Q: How does a binder grip a small helical surface where greasy side chains lie among charged ones? The target is acyl carrier protein from Mycoplasmopsis, and the binder is a nanobody.

Target sequence: MDRNKIKDIVVARLEKISKKKITPESSLEELKIDSLSLAELIYETELEFKIRIEDEALLKIKTVNNVIDTILNAKKN

Starting nanobody: EVQLVESGGGLVQPGGSLRLSCAASGFFFLAYSFAWFRQAPGKEREGVSGINGLDGTTYYADSVKGRFTISSDNAKNTVYLQMNSLRPEDTAVYYCARTKEKFTISLEPENMEYWGKGTLVTVSS

A model of the two together, with the target as the first chain:
């Protein structure tokens, strides 16, 4: 999967949730993305990209770039 | 490191109540489902109640419906089991468990990946 395509999808989803313009450097905390919204994002992401994100990676997510890189590096289903 | 730590067990008279807690750490709490299991001496471990972390959907074994309530506090990463109208047959070691798979729910032990050490509940006069 191309990183730029992943970025575009992730940014669009997070903009819908937060109702703010987002860059890859944006912090999820500063965007006020709560744990429930993050869980829903992860659920939808695993389904769409057919991936399995490990716990260690999930705990390290703080920025939009972290989400993008997590998807890029995740194991395929 | 994934940890599940149960507490709240003890001795209680028939008809009494206890509240069990399961403190979870080391993983994204809302992505997983949890279940309480119990094992009485000489019996197989059996599912008691489960809760889906994402949507809060709950499930109960028939033997505890109406008496036990599972809940969670996402801010505290904690799952609870409120046990009311306790009977001697509820005597068991109670275990908290987390599912292997994200975003699913089960009362089957083979679908659990992590287990607490258990907390003893004794219901006796």
């Amino acid at each position: 999967m191309d990183r730029n395509k992943i970025k575009d999808i992730v940014v669009a989803r997070l903009e819908k949730i937060s109702k703010k313009k987002i860059t890859p450097e944006s912090s999820l905390e500063e965007l006020k993305i709560d744990s429930l919204s993050l869980a829903e994002l992860i659920y939808e992401t695993e389904l769409e990209f057919k991936i399995r994100i490990e716990d260690e990676a999930l705990l390290k997510i703080k920025t939009v770039n972290n989400v993008i890189d997590t998807i890029l590096n995740a194991k395929k289903n | 490191e994934v940890q599940l730590v149960e507490s709240g067990g003890g001795l209680v008279q028939p008809g009494g109540s206890l509240r069990l807690s399961c403190a979870a750490s080391g993983f994204f709490f809302l992505a997983y489902s949890f279940a309480w299991f119990r094992q009485a001496p000489g019996k197989e471990r059996e599912g008691v109640s489960g809760i889906n972390g994402l949507d809060g959907t709950t499930y109960y074994a028939d033997s505890v419906k109406g008496r036990f309530t599972i809940s969670s506090d996402n801010a505290k990463n904690t799952v609870y089991l409120q046990m009311n109208s306790l009977r001697p047959e509820d005597t068991a070691v109670y275990y908290c468990a987390r599912t292997k798979e994200k975003f699913t729910i089960s009362l089957e032990p083979e679908n659990m990946e992590y287990w607490g050490k258990g907390t003893l509940v004794t219901v006796s006069s």

A: It has to cover the nonpolar parts without leaving buried charges unpaired. The target's helices present S35, L36, L38, A39, I42, Y43, L58 and L59 alongside the acids E40, E46 and D55, while a loop supplies R52 and I53. Numbering is sequential along each chain, with no antibody scheme. Every structure and every gain, loss or tie described here is computed, not measured.

Q: Binder K102, in CDR3, forms a salt bridge with target E46, hydrogen-bonds to the backbone of target I53 and lies against L58. What does K102Y do?

A: It gives a large predicted loss, and the complex no longer has a reliable modelled arrangement. Lysine's flexible, positively charged arm probably satisfies the acid and the backbone together, which a rigid, neutral ring cannot.

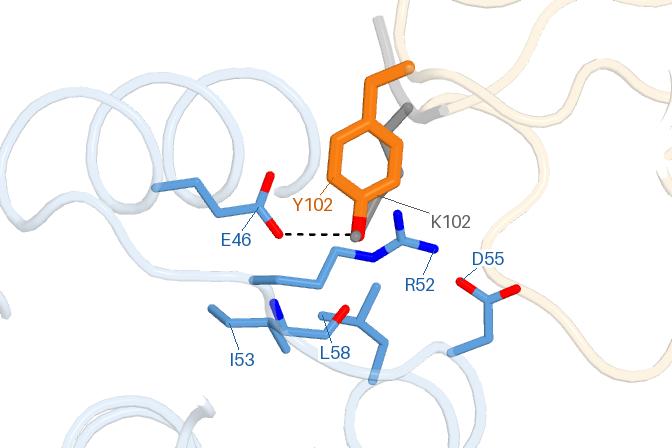
K102Y is shown near target E46, R52 and I53, with the old side chain gray, the new one orange and target residues blue. The close-ups each come from a single predicted structure, whose polar contacts are dashed; the text follows the consensus of the predictions, so the two can differ.

Q: In CDR1, binder L30 rests on target S35, L36 and A39. What about L30E?

A: Predicted affinity is essentially unchanged, so the parent sequence, the best design so far, stays. Glutamate hydrogen-bonds to S35 and still touches L36, but leaves A39, and binder R98 loses its salt bridge to target D55. These effects may cancel.

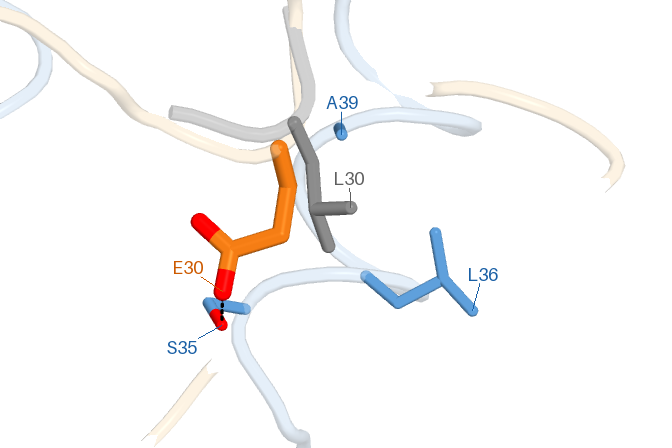
L30E is shown with target S35, L36 and A39.

Q: Binder F103, in CDR3, sits against target I42 and Y43. How does F103I fare?

A: It is strongly disfavored by the calculation. Isoleucine keeps Y43 but misses I42, and binder L30, L54 and K102 each give up some packing. A new salt bridge from binder E113 to target R52 does not compensate. The broad ring likely fills this spot better than a short, branched chain.

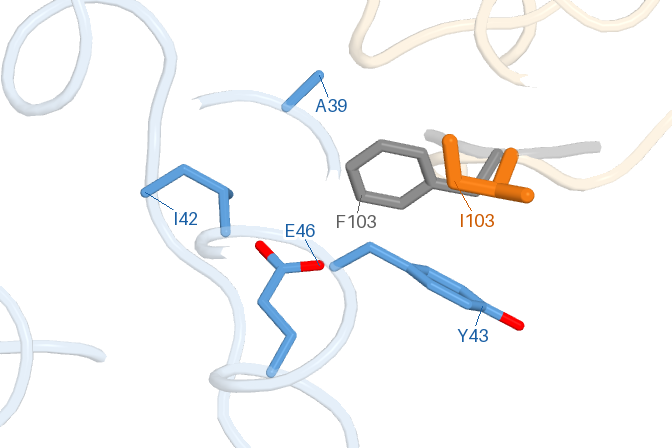
F103I is shown with target I42, Y43 and E46.

Q: Y32R/F103Y changes that ring along with CDR1's Y32, which touches and hydrogen-bonds to target D55. What happens?

A: Predicted affinity decreases sharply. Binder R32 pairs with target D55, and Y103 hydrogen-bonds to E46, but the ring loses I42 and binder E101 loses its bridge to R52. The new polar links may come at the expense of fit, though neither change can be blamed alone.

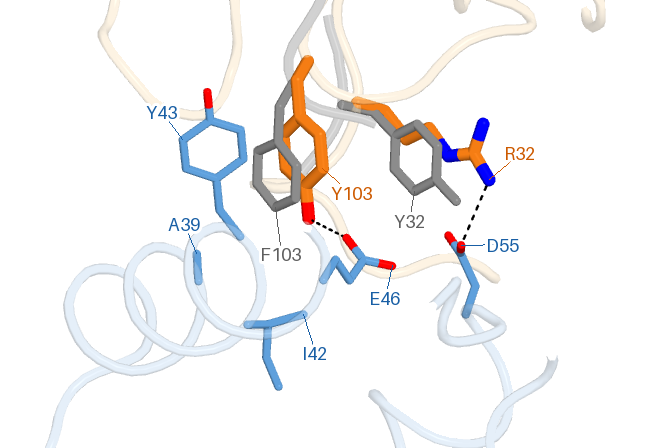
Y32R/F103Y is shown with target I42, Y43, E46 and D55.

Q: L30D/T57S alters the leucine on target S35, L36 and A39, plus a CDR2 threonine with no lasting contact. What is the result?

A: The calculation gives a tie. Like glutamate, aspartate hydrogen-bonds to S35 and touches L36, and the bridge from binder R98 again disappears. Binder S57 stays off the target. Position 30 apparently does not need leucine.

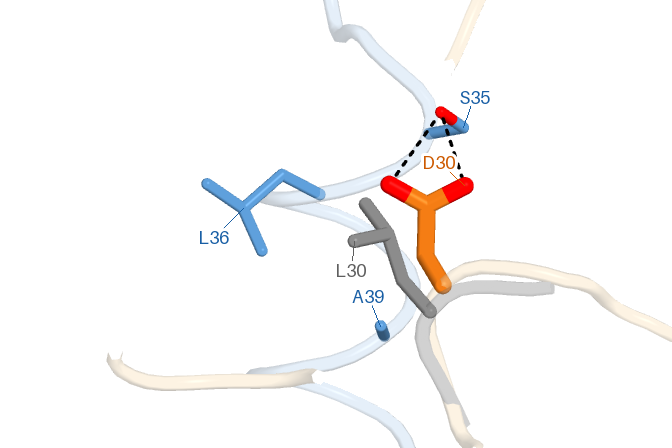
L30D is shown with target S35, L36 and A39.

Q: And T57S/E101Q, joining that same threonine change to one at the CDR3 glutamate that pairs with target R52?

A: It performs about as well as the parent sequence in silico. Neither new residue holds a contact, so the salt bridge seems dispensable, perhaps because water competes for these charges.

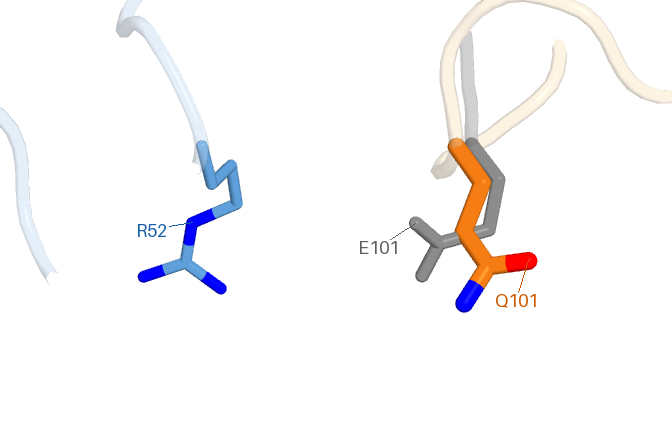
E101Q is shown with target R52.

Q: Binder F27, in CDR1, leans on target D55, and E101 has its bridge to R52. What does F27I/E101Y bring?

A: The pair is predicted to diminish binding greatly. Binder I27 only grazes target D55 and L59, while Y101 lies against R52. Packing also recedes at binder F28, L54 and F103. Since glutamine is tolerated at 101, the missing ring at 27 or the added bulk at 101 is a likelier cause than the lost charge.

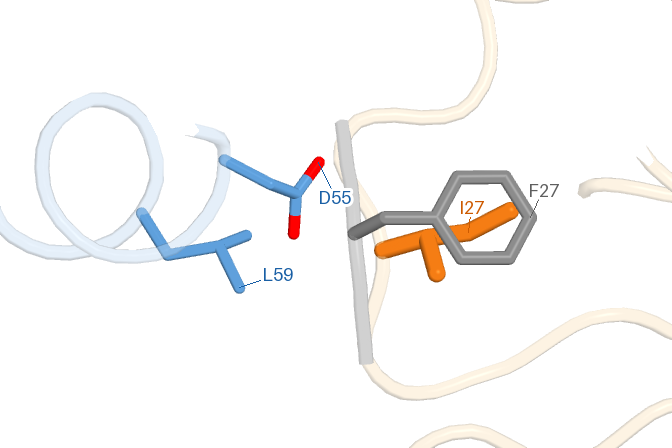
F27I is shown with target D55 and L59.

Q: CDR1's F28 nestles among target S35, L38, A39 and L58, and F103 covers I42 and Y43. How about F28Y/F103K?

A: That variant underperforms in silico. Binder Y28 keeps its neighbors and adds a hydrogen bond to the S35 backbone. K103 touches only Y43, and binder R98 moves near the like-charged target R52. Losing the ring at 103 is a plausible cause, given F103I, but it is not isolated here.

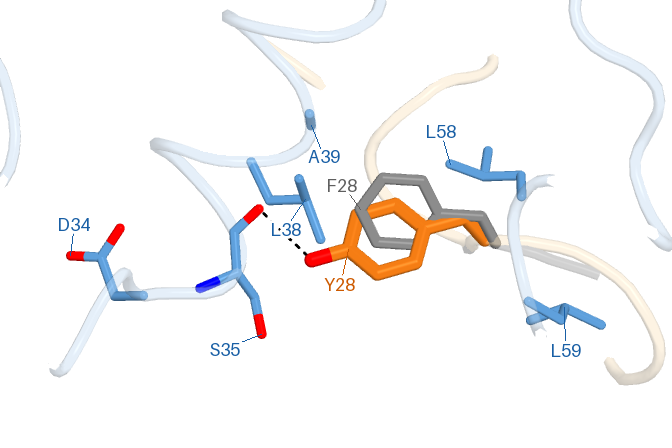
F28Y is shown with target S35, L38, A39 and L58.

Q: Binder S33, in CDR1, has no persistent contact with the target. What does S33G do?

A: Predicted affinity increases, and this variant becomes the parent sequence. Glycine makes no contact either, so the interface offers no direct explanation. It may let the loop settle more comfortably.

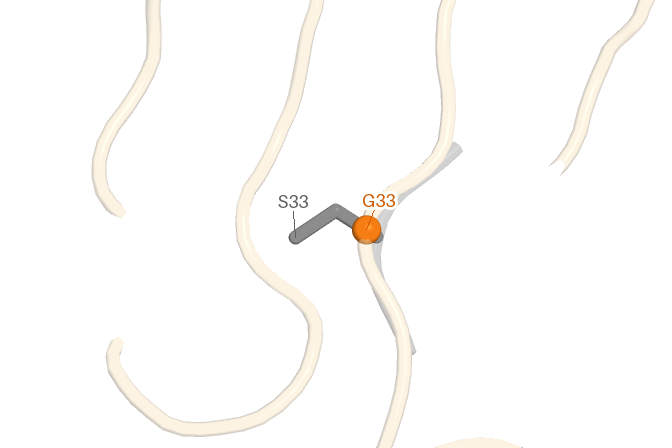
S33G is shown, with no target residue near enough to draw.

Q: L30A/A31V shrinks the leucine on target S35, L36 and A39 and enlarges its neighbor, which has no stable contact. How does it compare?

A: It yields a predicted gain, and both changes join G33 in the parent sequence. Binder A30 only brushes the helix, while V31 now rests on target A39. Some CDR3 contacts fade, including K102's with L58. Moving nonpolar bulk along by one position may suit the helix, as the small A39 leaves room for a branched neighbor.

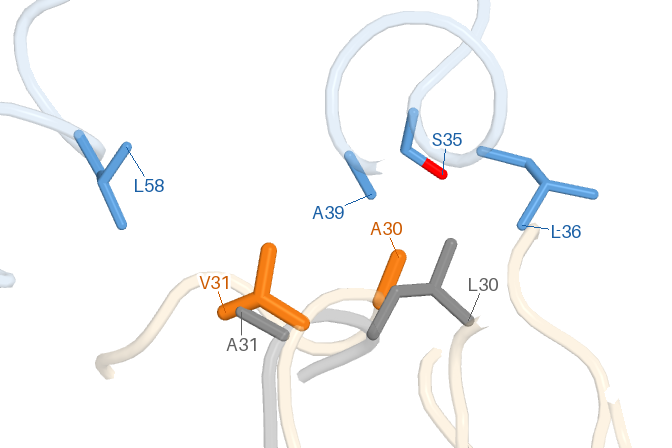
L30A/A31V is shown with target S35, L36, A39 and L58.

Q: F28L/F103P replaces the ring among target S35, L38, A39 and L58 and the ring on I42 and Y43. What follows?

A: A large predicted loss follows. Binder L28 lets go of S35, and P103 lets go of I42. Both residues cover less surface, and proline also constrains the backbone, so either could contribute.

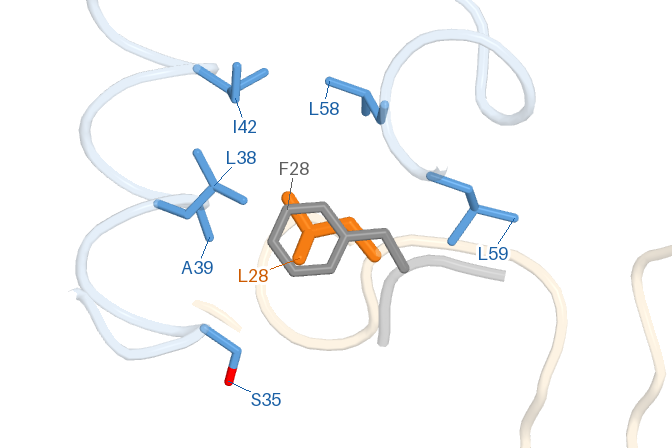
F28L is shown with target S35, L38, A39 and L58.

Q: Binder G53, in CDR2, just skims target L36, and T99, in CDR3, has no regular partner. What about G53I/T99I?

A: The pair is favored by the calculation, and both changes enter the parent sequence. Binder I53 still only skims L36, and I99 stays off the target, so the contacts do not account for the gain. Better support within the loops is one possibility.

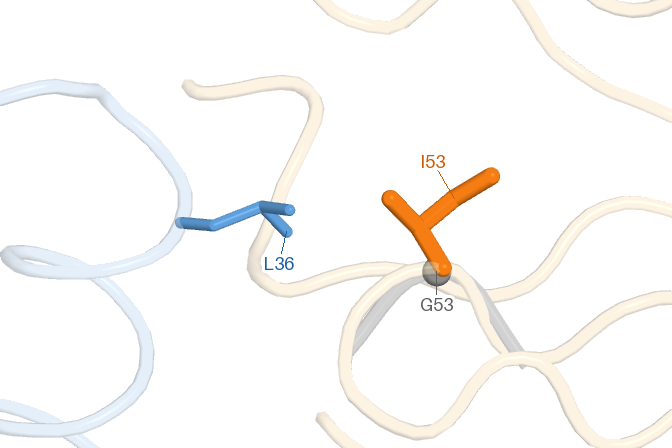
G53I is shown with target L36.

Q: E101R reverses the charge of the binder residue paired with target R52. What is predicted?

A: Predicted affinity decreases steeply. Arginine bridges to target E46 and hydrogen-bonds to the backbone of target I53, and binder K102 loses those very links. It also sits against the positive R52. It seems to displace the lysine while adding repulsion, which neutral glutamine would not do.

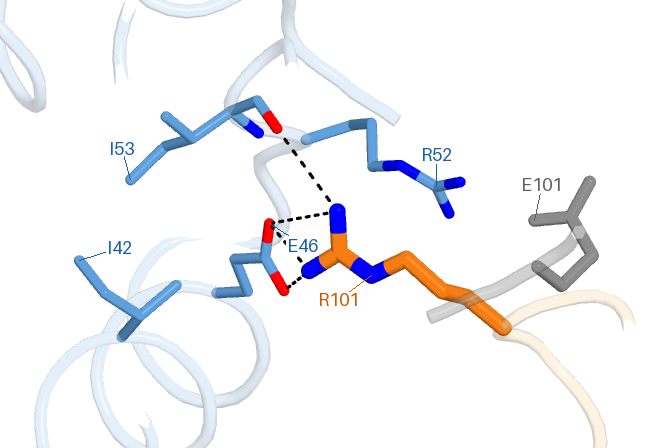
E101R is shown with target E46, R52 and I53.

Q: In the current parent sequence, binder A30 touches target S35 and L36, and V31 touches A39. What does A30L/V31A, restoring the original pair, do?

A: It is predicted to diminish binding. Binder L30 reaches only S35, A31 holds nothing, and L54 slips off target E40. This supports the alanine and valine as a pair, without dividing the credit.

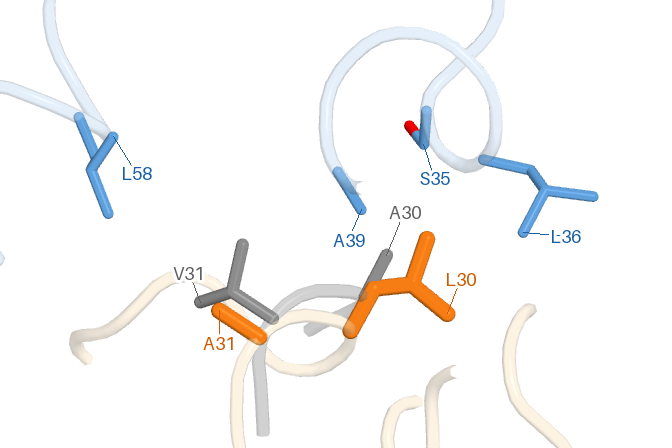
A30L/V31A is shown with target S35, L36, A39 and L58.

Q: Binder F27 now only grazes target L59, while CDR2's L54 lies across A39, E40 and Y43. How does F27M/L54F do?

A: It is disfavored by the calculation. Binder M27 makes glancing contact with target D55 and L59, F54 keeps leucine's partners, and F28 and V31 gain I42. The contacts give no clear reason for the loss.

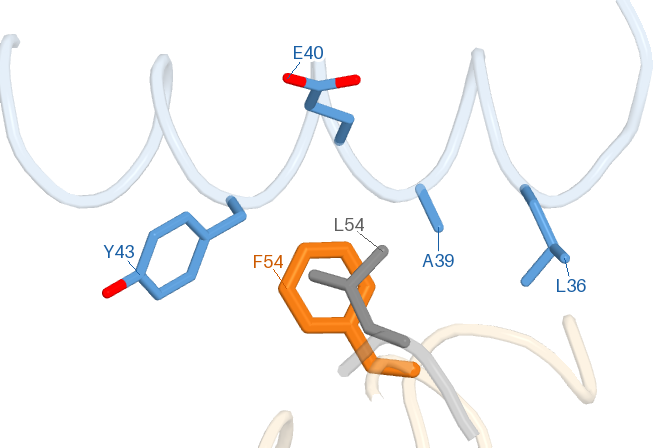
L54F is shown with target A39, E40 and Y43.

Q: Binder Y32 lies against target D55 and hydrogen-bonds to it. What comes of Y32V alone?

A: The result is a predicted loss. Valine makes no sustained contact, and binder E113 ends up near target D55, acid beside acid. Tyrosine probably suits this spot because it has both the reach and a hydroxyl for the carboxylate.

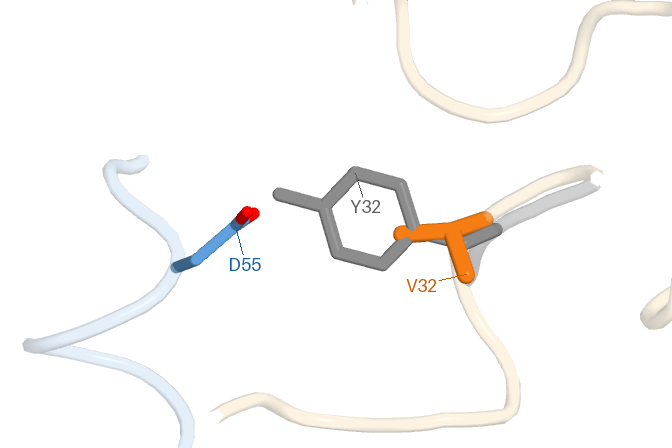
Y32V is shown with target D55.

Q: I53E/F103W changes the binder residue skimming target L36 and the ring on I42 and Y43. How does it fare?

A: It underperforms the parent sequence in silico. Tryptophan spans target A39, I42, Y43 and E46 and hydrogen-bonds to E46, but binder F28 loses A39. Binder E53 hardly touches L36. The larger ring may crowd the interface, or the added acid may be unwelcome on this acidic protein; the variant cannot separate the two.

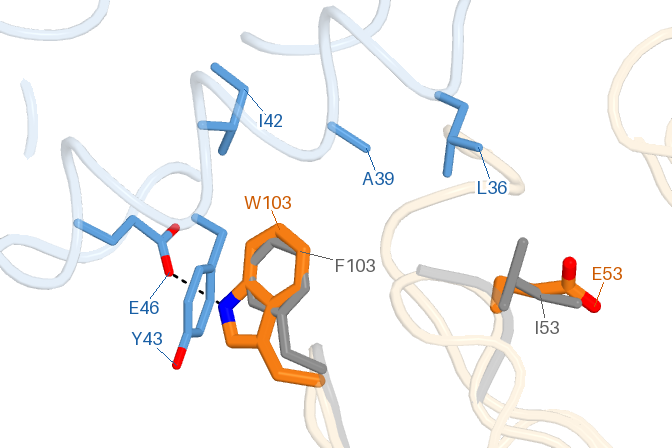
I53E/F103W is shown with target L36, I42, Y43 and E46.

Q: D55G/I99T alters the binder's own D55, in CDR2, and restores threonine at 99. Neither position has a lasting target contact. What happens?

A: Predicted affinity holds about level, and the parent sequence stays. Neither new residue engages the target. This hints that G53I matters more than T99I in their joint gain, although the accompanying D55G leaves that uncertain.

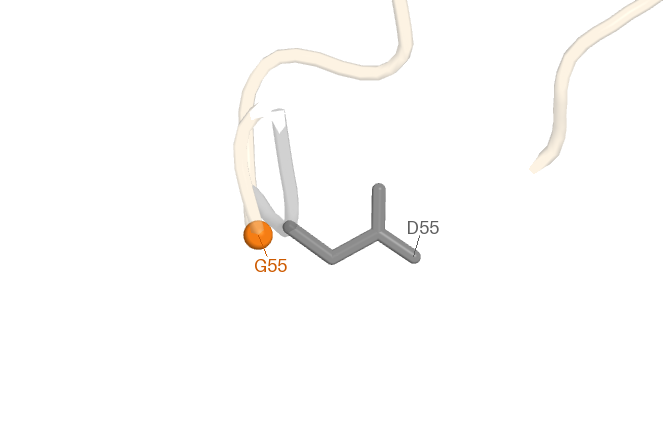
D55G is shown, with no target residue close enough to draw.

Q: Which design is best overall?

A: It is the one carrying L30A/A31V/S33G/G53I/T99I, with a large predicted gain over the start and a confidently modelled interface.

Final nanobody: EVQLVESGGGLVQPGGSLRLSCAASGFFFAVYGFAWFRQAPGKEREGVSGINILDGTTYYADSVKGRFTISSDNAKNTVYLQMNSLRPEDTAVYYCARIKEKFTISLEPENMEYWGKGTLVTVSS

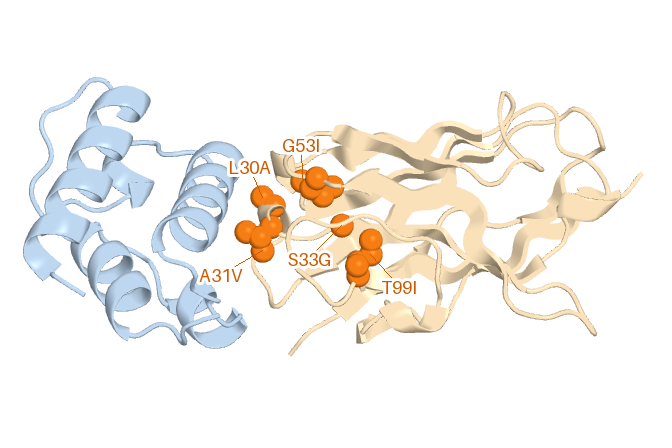
The final complex is shown with the target pale blue, the binder pale orange and the side chains that differ from the start as orange spheres.

Q: What does this target want from a binder?

A: The predictions favor nonpolar cover on the helices, with polar groups placed against the acids. Binder F103 covers target I42 and Y43, and every variant replacing it does worse in silico, though only isoleucine is tried alone. Binder F28 fills the space among target S35, L38, A39 and L58, and L54 lies over A39, E40 and Y43, but both are changed only in pairs. A small residue at binder 30 with valine at 31 is preferred near target L36 and A39.

On the polar side, the calculation favors binder K102 for target E46 and the I53 backbone, and binder Y32 for target D55, which R98 also pairs with. Binder 101 can be glutamate or glutamine. Glycine at binder 33 and, less certainly, isoleucine at 53 appear to help with little or no direct contact.

The predictions argue against arginine at 101 beside target R52, tyrosine in place of K102, and short aliphatic replacements for Y32 or F103. They also caution against judging a design by its added contacts, since several variants gain hydrogen bonds or salt bridges and still lose predicted affinity.